Engineer: How does an antibody grip a helical patch where greasy side chains sit among small polar groups and acids? The target is a phosphopantetheine-binding protein from Streptosporangiaceae.

Target sequence: MGDGVREGVIALLRESLQIEPGDDGSQDLSERGITSFQSVVLLMALEERFGITVPDDVLMLENFLTVDRIVTLVESLRDAPGLESPRAHG

Starting Fv: VH: EVKLEESGGGLVQPGGSMKLSCVASGIRLRRYPMSWVRQSPEKGLEWVAEIQPLLLGSATHYAASVKGRFTISRDDSKSSVYLQMNNLRPEDTGIYYCTTFIVYRGLKIYWGQGTSLTVSS VL: DIVLTQSPASLAVSLGQRATISCRASESLKDSYLSGINWFQQRPGQPPKLLIYATSKLASGVPARFSGSGSGTDFSLNIHPMEEDDTAMYFCQQINDVPITFGGGTKLEIK

A model of the two together, with the target as the first chain:
Amino acid sequence: MGDGVREGVIALLRESLQIEPGDDGSQDLSERGITSFQSVVLLMALEERFGITVPDDVLMLENFLTVDRIVTLVESLRDAPGLESPRAHG
Amino acid sequence: EVKLEESGGGLVQPGGSMKLSCVASGIRLRRYPMSWVRQSPEKGLEWVAEIQPLLLGSATHYAASVKGRFTISRDDSKSSVYLQMNNLRPEDTGIYYCTTFIVYRGLKIYWGQGTSLTVSS
Amino acid sequence: DIVLTQSPASLAVSLGQRATISCRASESLKDSYLSGINWFQQRPGQPPKLLIYATSKLASGVPARFSGSGSGTDFSLNIHPMEEDDTAMYFCQQINDVPITFGGGTKLEIK
């Protein structure tokens, strides 16, 4: 679970944004000046790769600043109890 | 399926004000940036303002030529984006488009039909 | 700001020949997923229409006689064969950096 999600997030950041995360997974996207285009690509890539739907109420920069925060968000959305599985056809 | 419709343009005297509206259908407005781009024969296509998606805190940005005079805003309940334009100048004359993009099986960029603004005495 | 310089400003091409429009960026464009130069066609009285995105990818519904290429600072739009319906203004655009900027445009006509 953790290794797959973290490795997937890191690969996605490299492929979609050409960002190398720090050694400890730290990545301050606010300091890098992420564009609107990059944010749309990031969100689309995360939802597709992990079969999740990110609700509007957690769409805030704080949840995406670092690899650790992105992993935490992805894991919470995949593990959240609900009527619909993140891997269910969207 | 995404459709953008601008309105609110017209003739206004220098120093006047005008508010443009853009109604968006087929798109969840808060998840994508919304922009205004204007076009004139003299300057071609010129980006004017952007309101960023929720992920970036819905921050607003402006071209230097309009900063302090123009305000972009969004009303998600009406699926609308606005451009409040104050202290208008003749060089603000042009066709104003609202634009957005989505990433779905590639990049798709959408433009409205445009609304004409003329700033003239 | 990334300045995009298009050349030529005006181009006349005979039917069936090749039209080439250049777009030069004032600095190298970052290479990331779906980023790069976009190309638009604009007919009189209409909004711009996307032809090419990410430098070389054909937009949906656009004929294969349109193509794009380039890297770094030098990009081009190619139309071959030239058809009568291709008479229009053409613009390049970058979305890699804020502010989003456009080239000055190229008027393309039948010779």

Analyst: It has to cover the greasy parts while giving buried polar groups partners. Every structure and binding effect here is computed, not measured. Numbering runs sequentially along each chain. Binder residues carry VH or VL, and unmarked residues are the target's.

Engineer: Up, down or flat: how does VH R30Y+R31W+L55V+V103I affect binding?

Analyst: Far down, by prediction. The swaps remove salt bridges from VH Arg30 to Asp56 and from VH Arg31 to Glu47 and Asp56. Aromatic rings cannot replace that charge, a plausible cause, though the variant has no reliable placement.

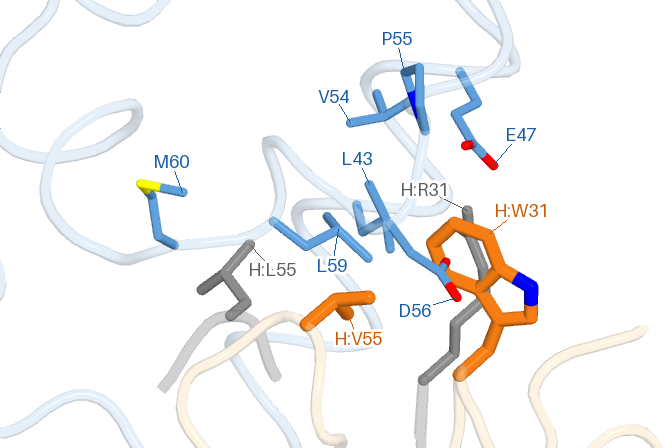
VH R31W and L55V, laid onto the earlier pose near Glu47, Asp56 and Leu59, with old side chains gray, new ones orange and target residues blue. The close-ups each come from a single predicted structure, whose polar contacts are dashed; the discussion ignores those that don't recur across predictions.

Engineer: Is VH Q52L+L107S with VL D31T+S32H likely to strengthen it?

Analyst: No, it probably weakens it greatly. VH Leu107 lies against Phe37, while VL Asp31 and VL Ser32 meet Gln18. Serine would cover that ring poorly, but the new contacts are too uncertain to assign blame.

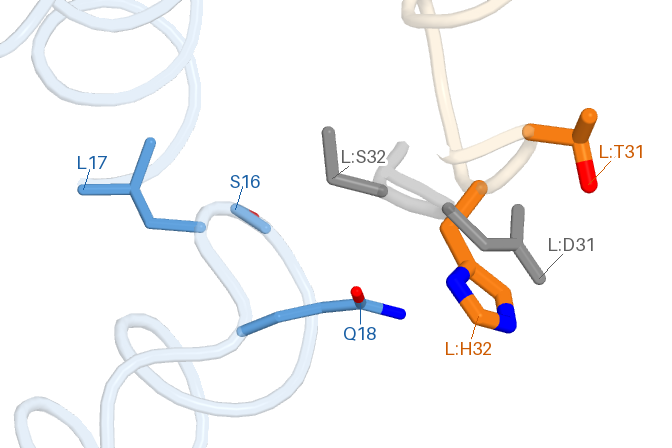
VL S32H and D31T, laid onto the earlier pose beside Ser16, Leu17 and Gln18.

Engineer: Is VH R30L with VL D31E+S32Y tolerated?

Analyst: Yes, with predicted affinity about unchanged. VL Tyr32 reaches Leu17, Phe37 and Gln38, and VL Glu31 keeps the backbone hydrogen bond to Gln18. However, VH Leu30 gives up Asp56, and VH Leu55 loses its backbone bond to Leu61. Gains and losses may cancel, and the start remains the running best.

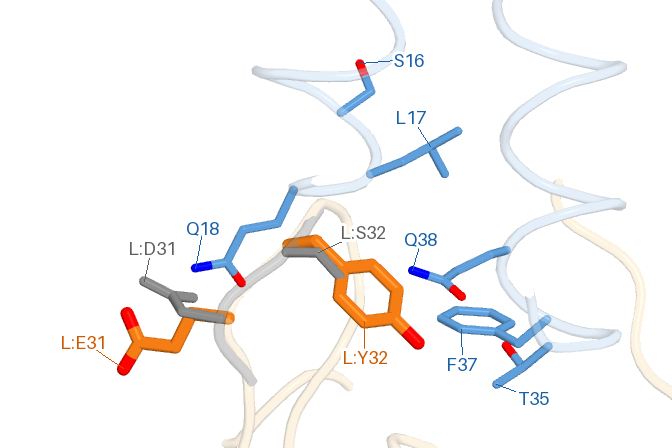
VL S32Y and D31E near Leu17, Gln18, Phe37 and Gln38.

Engineer: Would VH L55V with VL L34P+S35T hurt?

Analyst: Yes, it's predicted to hurt. VH Leu55 rests against Phe64, and VL Leu34 against Phe37. Valine has less reach and proline constrains the loop, but without a dependable pose these are only suspects.

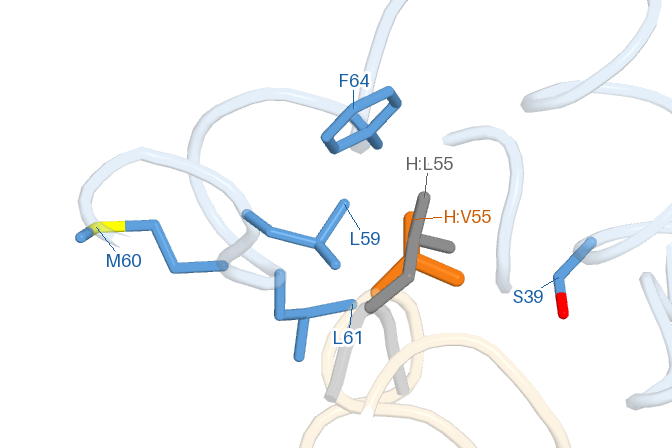
VH L55V near Leu61 and Phe64.

Engineer: Which way does VH R30S+Y104D with VL S32Y move binding?

Analyst: Up, in the model, making it the running best. VL Tyr32 spreads over Leu17, Gln18, Phe37 and Gln38, where serine met only Gln18. VH Ser30 replaces the Asp56 salt bridge with a hydrogen bond, and VH 104 has no lasting contact either way. Adding the ring while keeping a partner for Asp56 may be what pays.

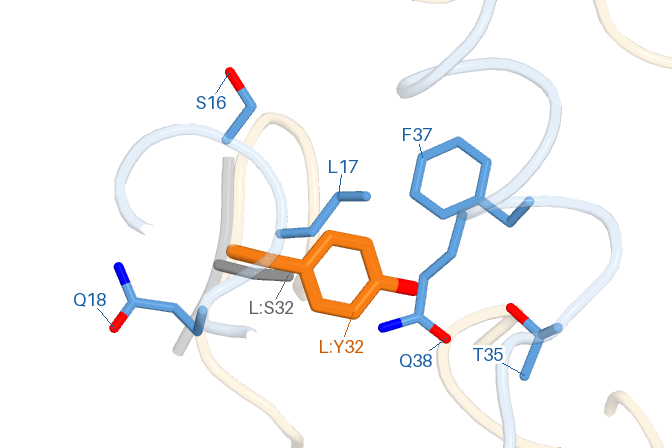
VL S32Y beside Leu17, Gln18, Phe37 and Gln38.

Engineer: Is VH Q52R+P53N likely to strengthen that?

Analyst: No, probably neutral, so it isn't kept. VH Asn53 hydrogen-bonds to Ser39, which proline only grazed, while VH Arg52 merely brushes Ile34, Thr35 and Ser36. The new bond may just repay the cost of displacing water.

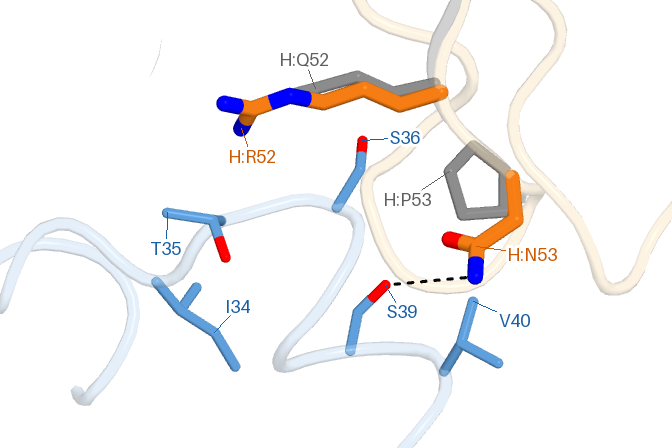
VH P53N and Q52R near Ile34, Ser36 and Ser39.

Engineer: Is VH Q52R+P53N+R105D with VL S35L tolerated?

Analyst: Yes, and predicted affinity even improves, giving a new running best. VL Leu35 settles against Phe37, which serine hardly reached, although VH Leu107 and VL Tyr32 leave that ring. Since the VH 52 and 53 pair was neutral alone, the added swaps seem to matter. Leucine offers the visible explanation, but VH Asp105, without direct contacts, could contribute through charge.

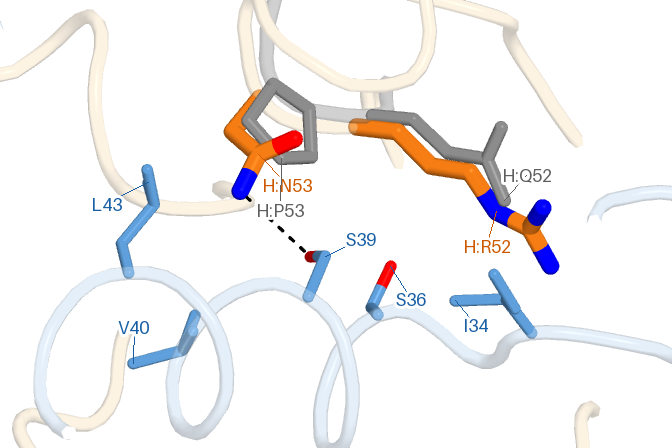
VH P53N and Q52R beside Ile34, Ser36 and Ser39.

Engineer: Would VH S30R+R52Q+N53P with VL K30S hurt?

Analyst: Yes, binding is expected to weaken. VH Pro53 forfeits the Ser39 bond, and the restored VH Arg30 touches Asp56 without a salt bridge. Hydrogen bonds to the Val54 and Leu61 backbones also go, so a thinner polar network may be responsible.

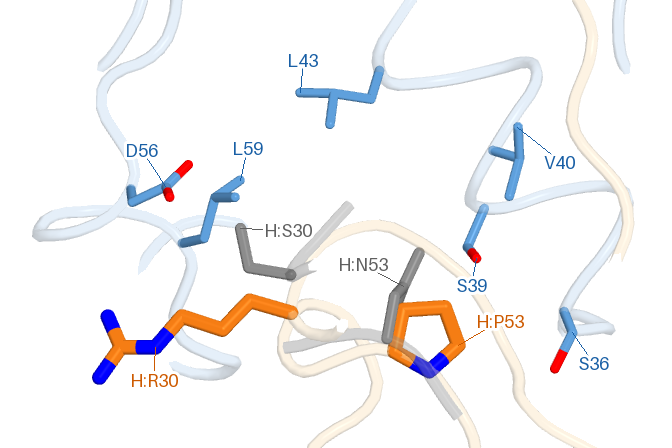
VH N53P and S30R near Ser36, Ser39 and Asp56.

Engineer: Up, down or flat for VH R31T+L54V?

Analyst: Sharply down, as computed, with no trustworthy pose. VH Arg31 lies along Leu43 and pairs with Glu47, while VH Leu54 covers Leu59. Both replacements are shorter and may fall short of those partners.

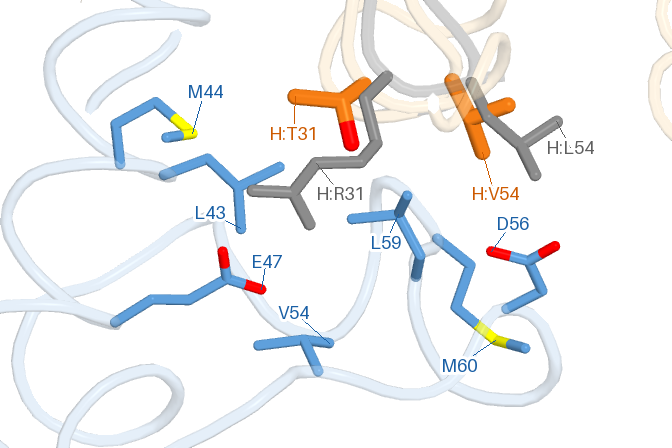
VH R31T and L54V near Leu43, Glu47 and Leu59.

Engineer: Is VH R31P+Y32D with VL L35R likely to strengthen binding?

Analyst: No, it probably weakens it severely, and the placement is uncertain. Besides removing the Glu47 salt bridge, it puts charges where VH Tyr32 covers Val40 and VL Leu35 covers Phe37. Such nonpolar surfaces should suit them badly.

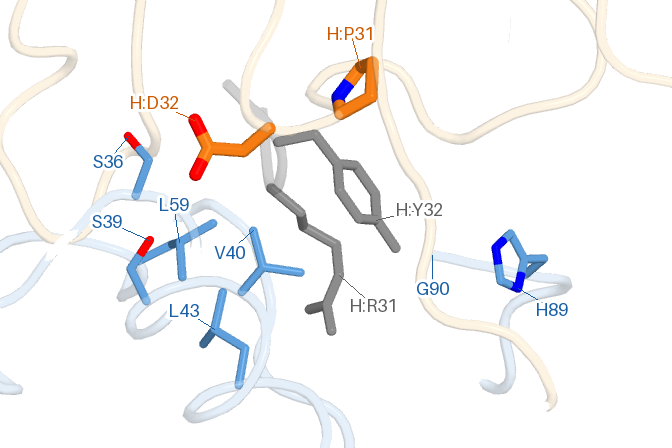
VH R31P and Y32D, laid onto the earlier pose near Val40 and Leu43.

Engineer: Is VH R31S+F101L tolerated?

Analyst: No, much predicted affinity is lost. VH Leu101 still meets Phe37 and Val40, whereas VH Ser31 loses Glu47 and only skims Leu43. That points toward the missing arginine, though the smaller side chain at VH 101 could cost something too.

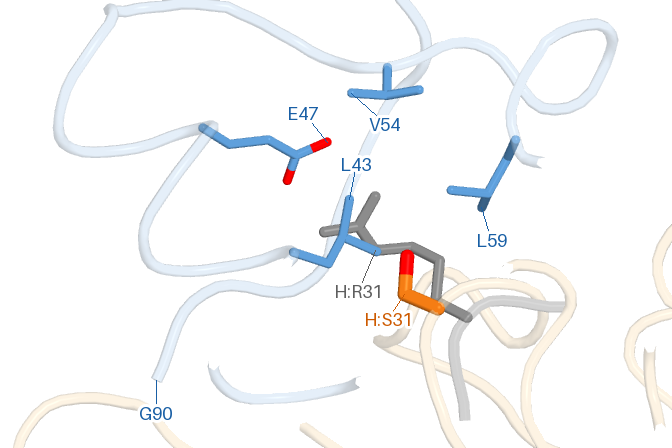
VH R31S near Leu43 and Glu47.

Engineer: Would VH L54A+L55F+L56K hurt?

Analyst: Yes, it's predicted to hurt badly. These CDR-H2 leucines together cover Ser39, Leu43, Leu59 and Phe64. Shrinking one, enlarging another and charging the third may spoil the fit, but no credible pose shows how.

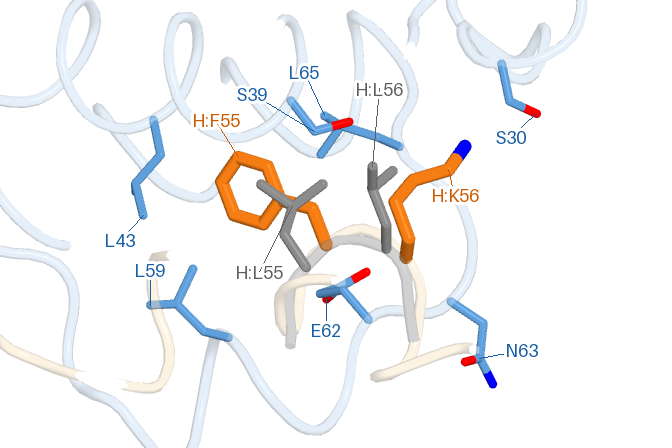
VH L55F and L56K near Ser39, Leu43 and Leu59.

Engineer: Which way does VH Y32S+L56N go?

Analyst: Down, by prediction. VH Asn56 gains hydrogen bonds to Ser39 and the Ile34 backbone, but VH Ser32 abandons Val40, and bonds to Ser36, Val54 and Leu61 disappear. The new polar contacts apparently cannot cover those losses.

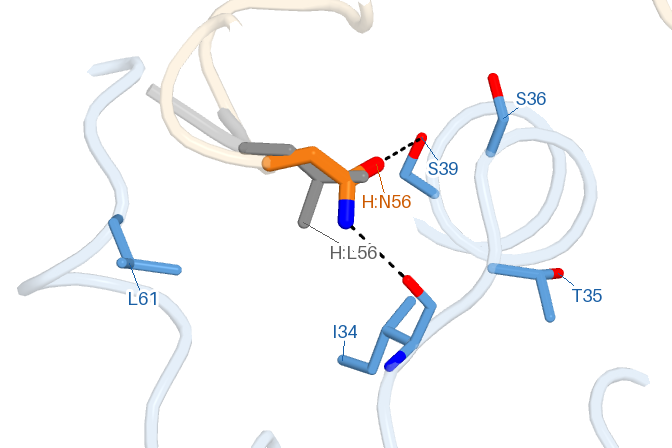
VH L56N beside Ile34 and Ser39.

Engineer: Is VH M34I+G57N likely to strengthen binding?

Analyst: Yes, likely, and it becomes the running best. VH 34 makes no lasting target contact before or after, and VH Asn57 only grazes Leu61. VL Asp97 gains Thr35 while VL Leu34 leaves Phe37. These contacts don't explain the gain, which might come from loop shape.

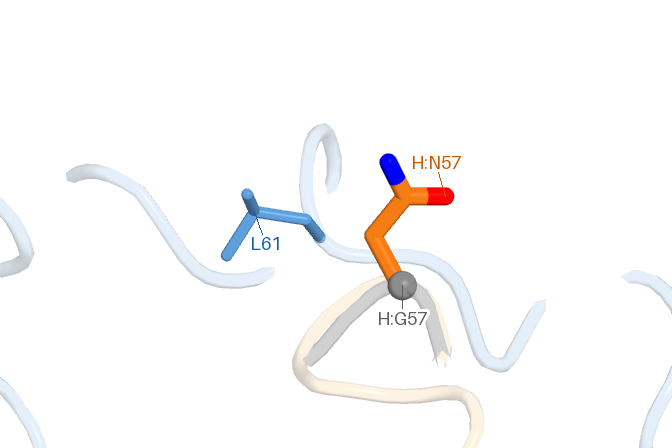
VH G57N near Leu61.

Engineer: Is VH R28K+S30K+R31V tolerated?

Analyst: No, modelled affinity falls steeply. VH Lys30 forms a salt bridge with Asp56, but VH Lys28 loses arginine's bonds to Asp56 and the Val54 backbone. VH Val31 keeps Leu43 and drops Glu47. The position and shape of a charge seem to matter.

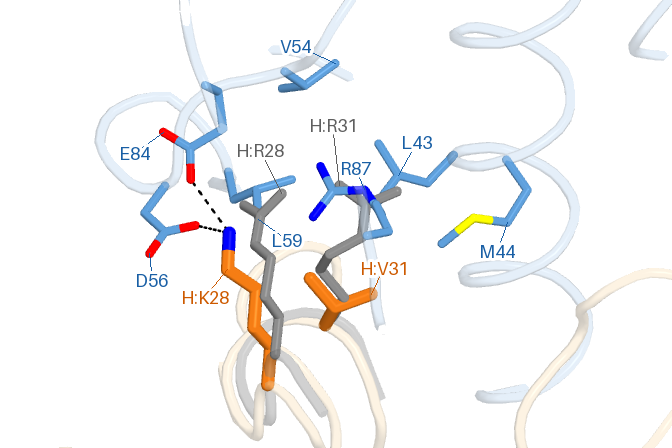
VH R31V and R28K near Leu43, Val54 and Asp56.

Engineer: Would VH R28N with VL Y33L hurt?

Analyst: Yes, it's predicted to hurt. VH Asn28 offers Asp56 a hydrogen bond in place of a salt bridge. VL Leu33 sits by Ser16 and Leu17, leaving the Phe37, Val41 and Met44 surface that tyrosine covered. Either could explain the decline.

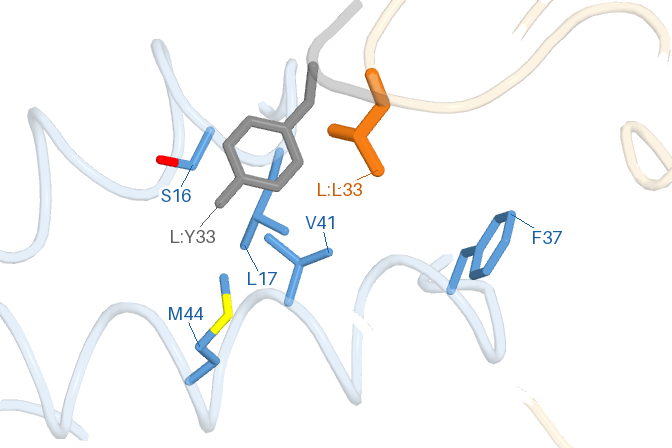
VL Y33L among Ser16, Leu17, Phe37, Val41 and Met44.

Engineer: Which design comes out best overall?

Analyst: The one from round fourteen, carrying VH R30S+M34I+Q52R+P53N+G57N+Y104D+R105D and VL S32Y+S35L. It is predicted to bind far better than the start, with a confidently modelled interface.

Final Fv: VH: EVKLEESGGGLVQPGGSMKLSCVASGIRLSRYPISWVRQSPEKGLEWVAEIRNLLLNSATHYAASVKGRFTISRDDSKSSVYLQMNNLRPEDTGIYYCTTFIVDDGLKIYWGQGTSLTVSS VL: DIVLTQSPASLAVSLGQRATISCRASESLKDYYLLGINWFQQRPGQPPKLLIYATSKLASGVPARFSGSGSGTDFSLNIHPMEEDDTAMYFCQQINDVPITFGGGTKLEIK

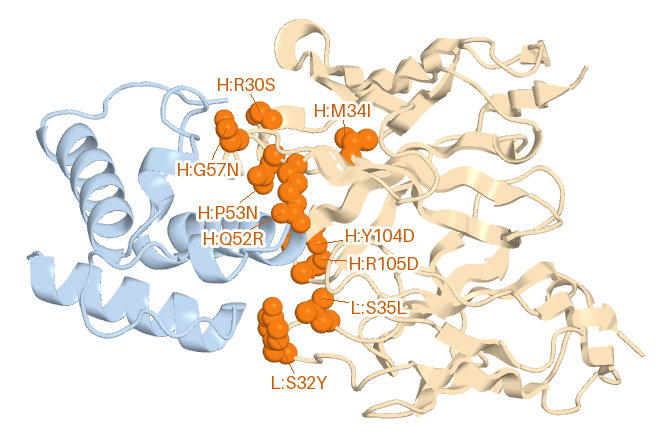
The final complex, with the target pale blue, the binder pale orange and side chains that differ from the start as orange spheres.

Engineer: So what does this target want?

Analyst: The predictions favor arginines at VH 28 and 31, facing Asp56 and Glu47. Every variant replacing VH Arg31 fares far worse, though each carries other swaps too.

They favor aromatic and aliphatic cover over Phe37, Val40, Val41 and Met44, supplied by VH Tyr32, Phe101 and Val103 and by VL Tyr33 and Leu35. VL Tyr32 extends that cover to Leu17, and the leucines at VH 54 to 56 reach Leu59, Phe64 and Ile34. Hydrogen-bonding side chains suit the polar spots: VH Ser30 for Asp56, VH Glu50 and Arg52 for Ser36, and VH Asn53 for Ser39.

They disfavor combinations that shorten those arginines, shrink or charge the nonpolar contacts, or trade established packing for extra hydrogen bonds.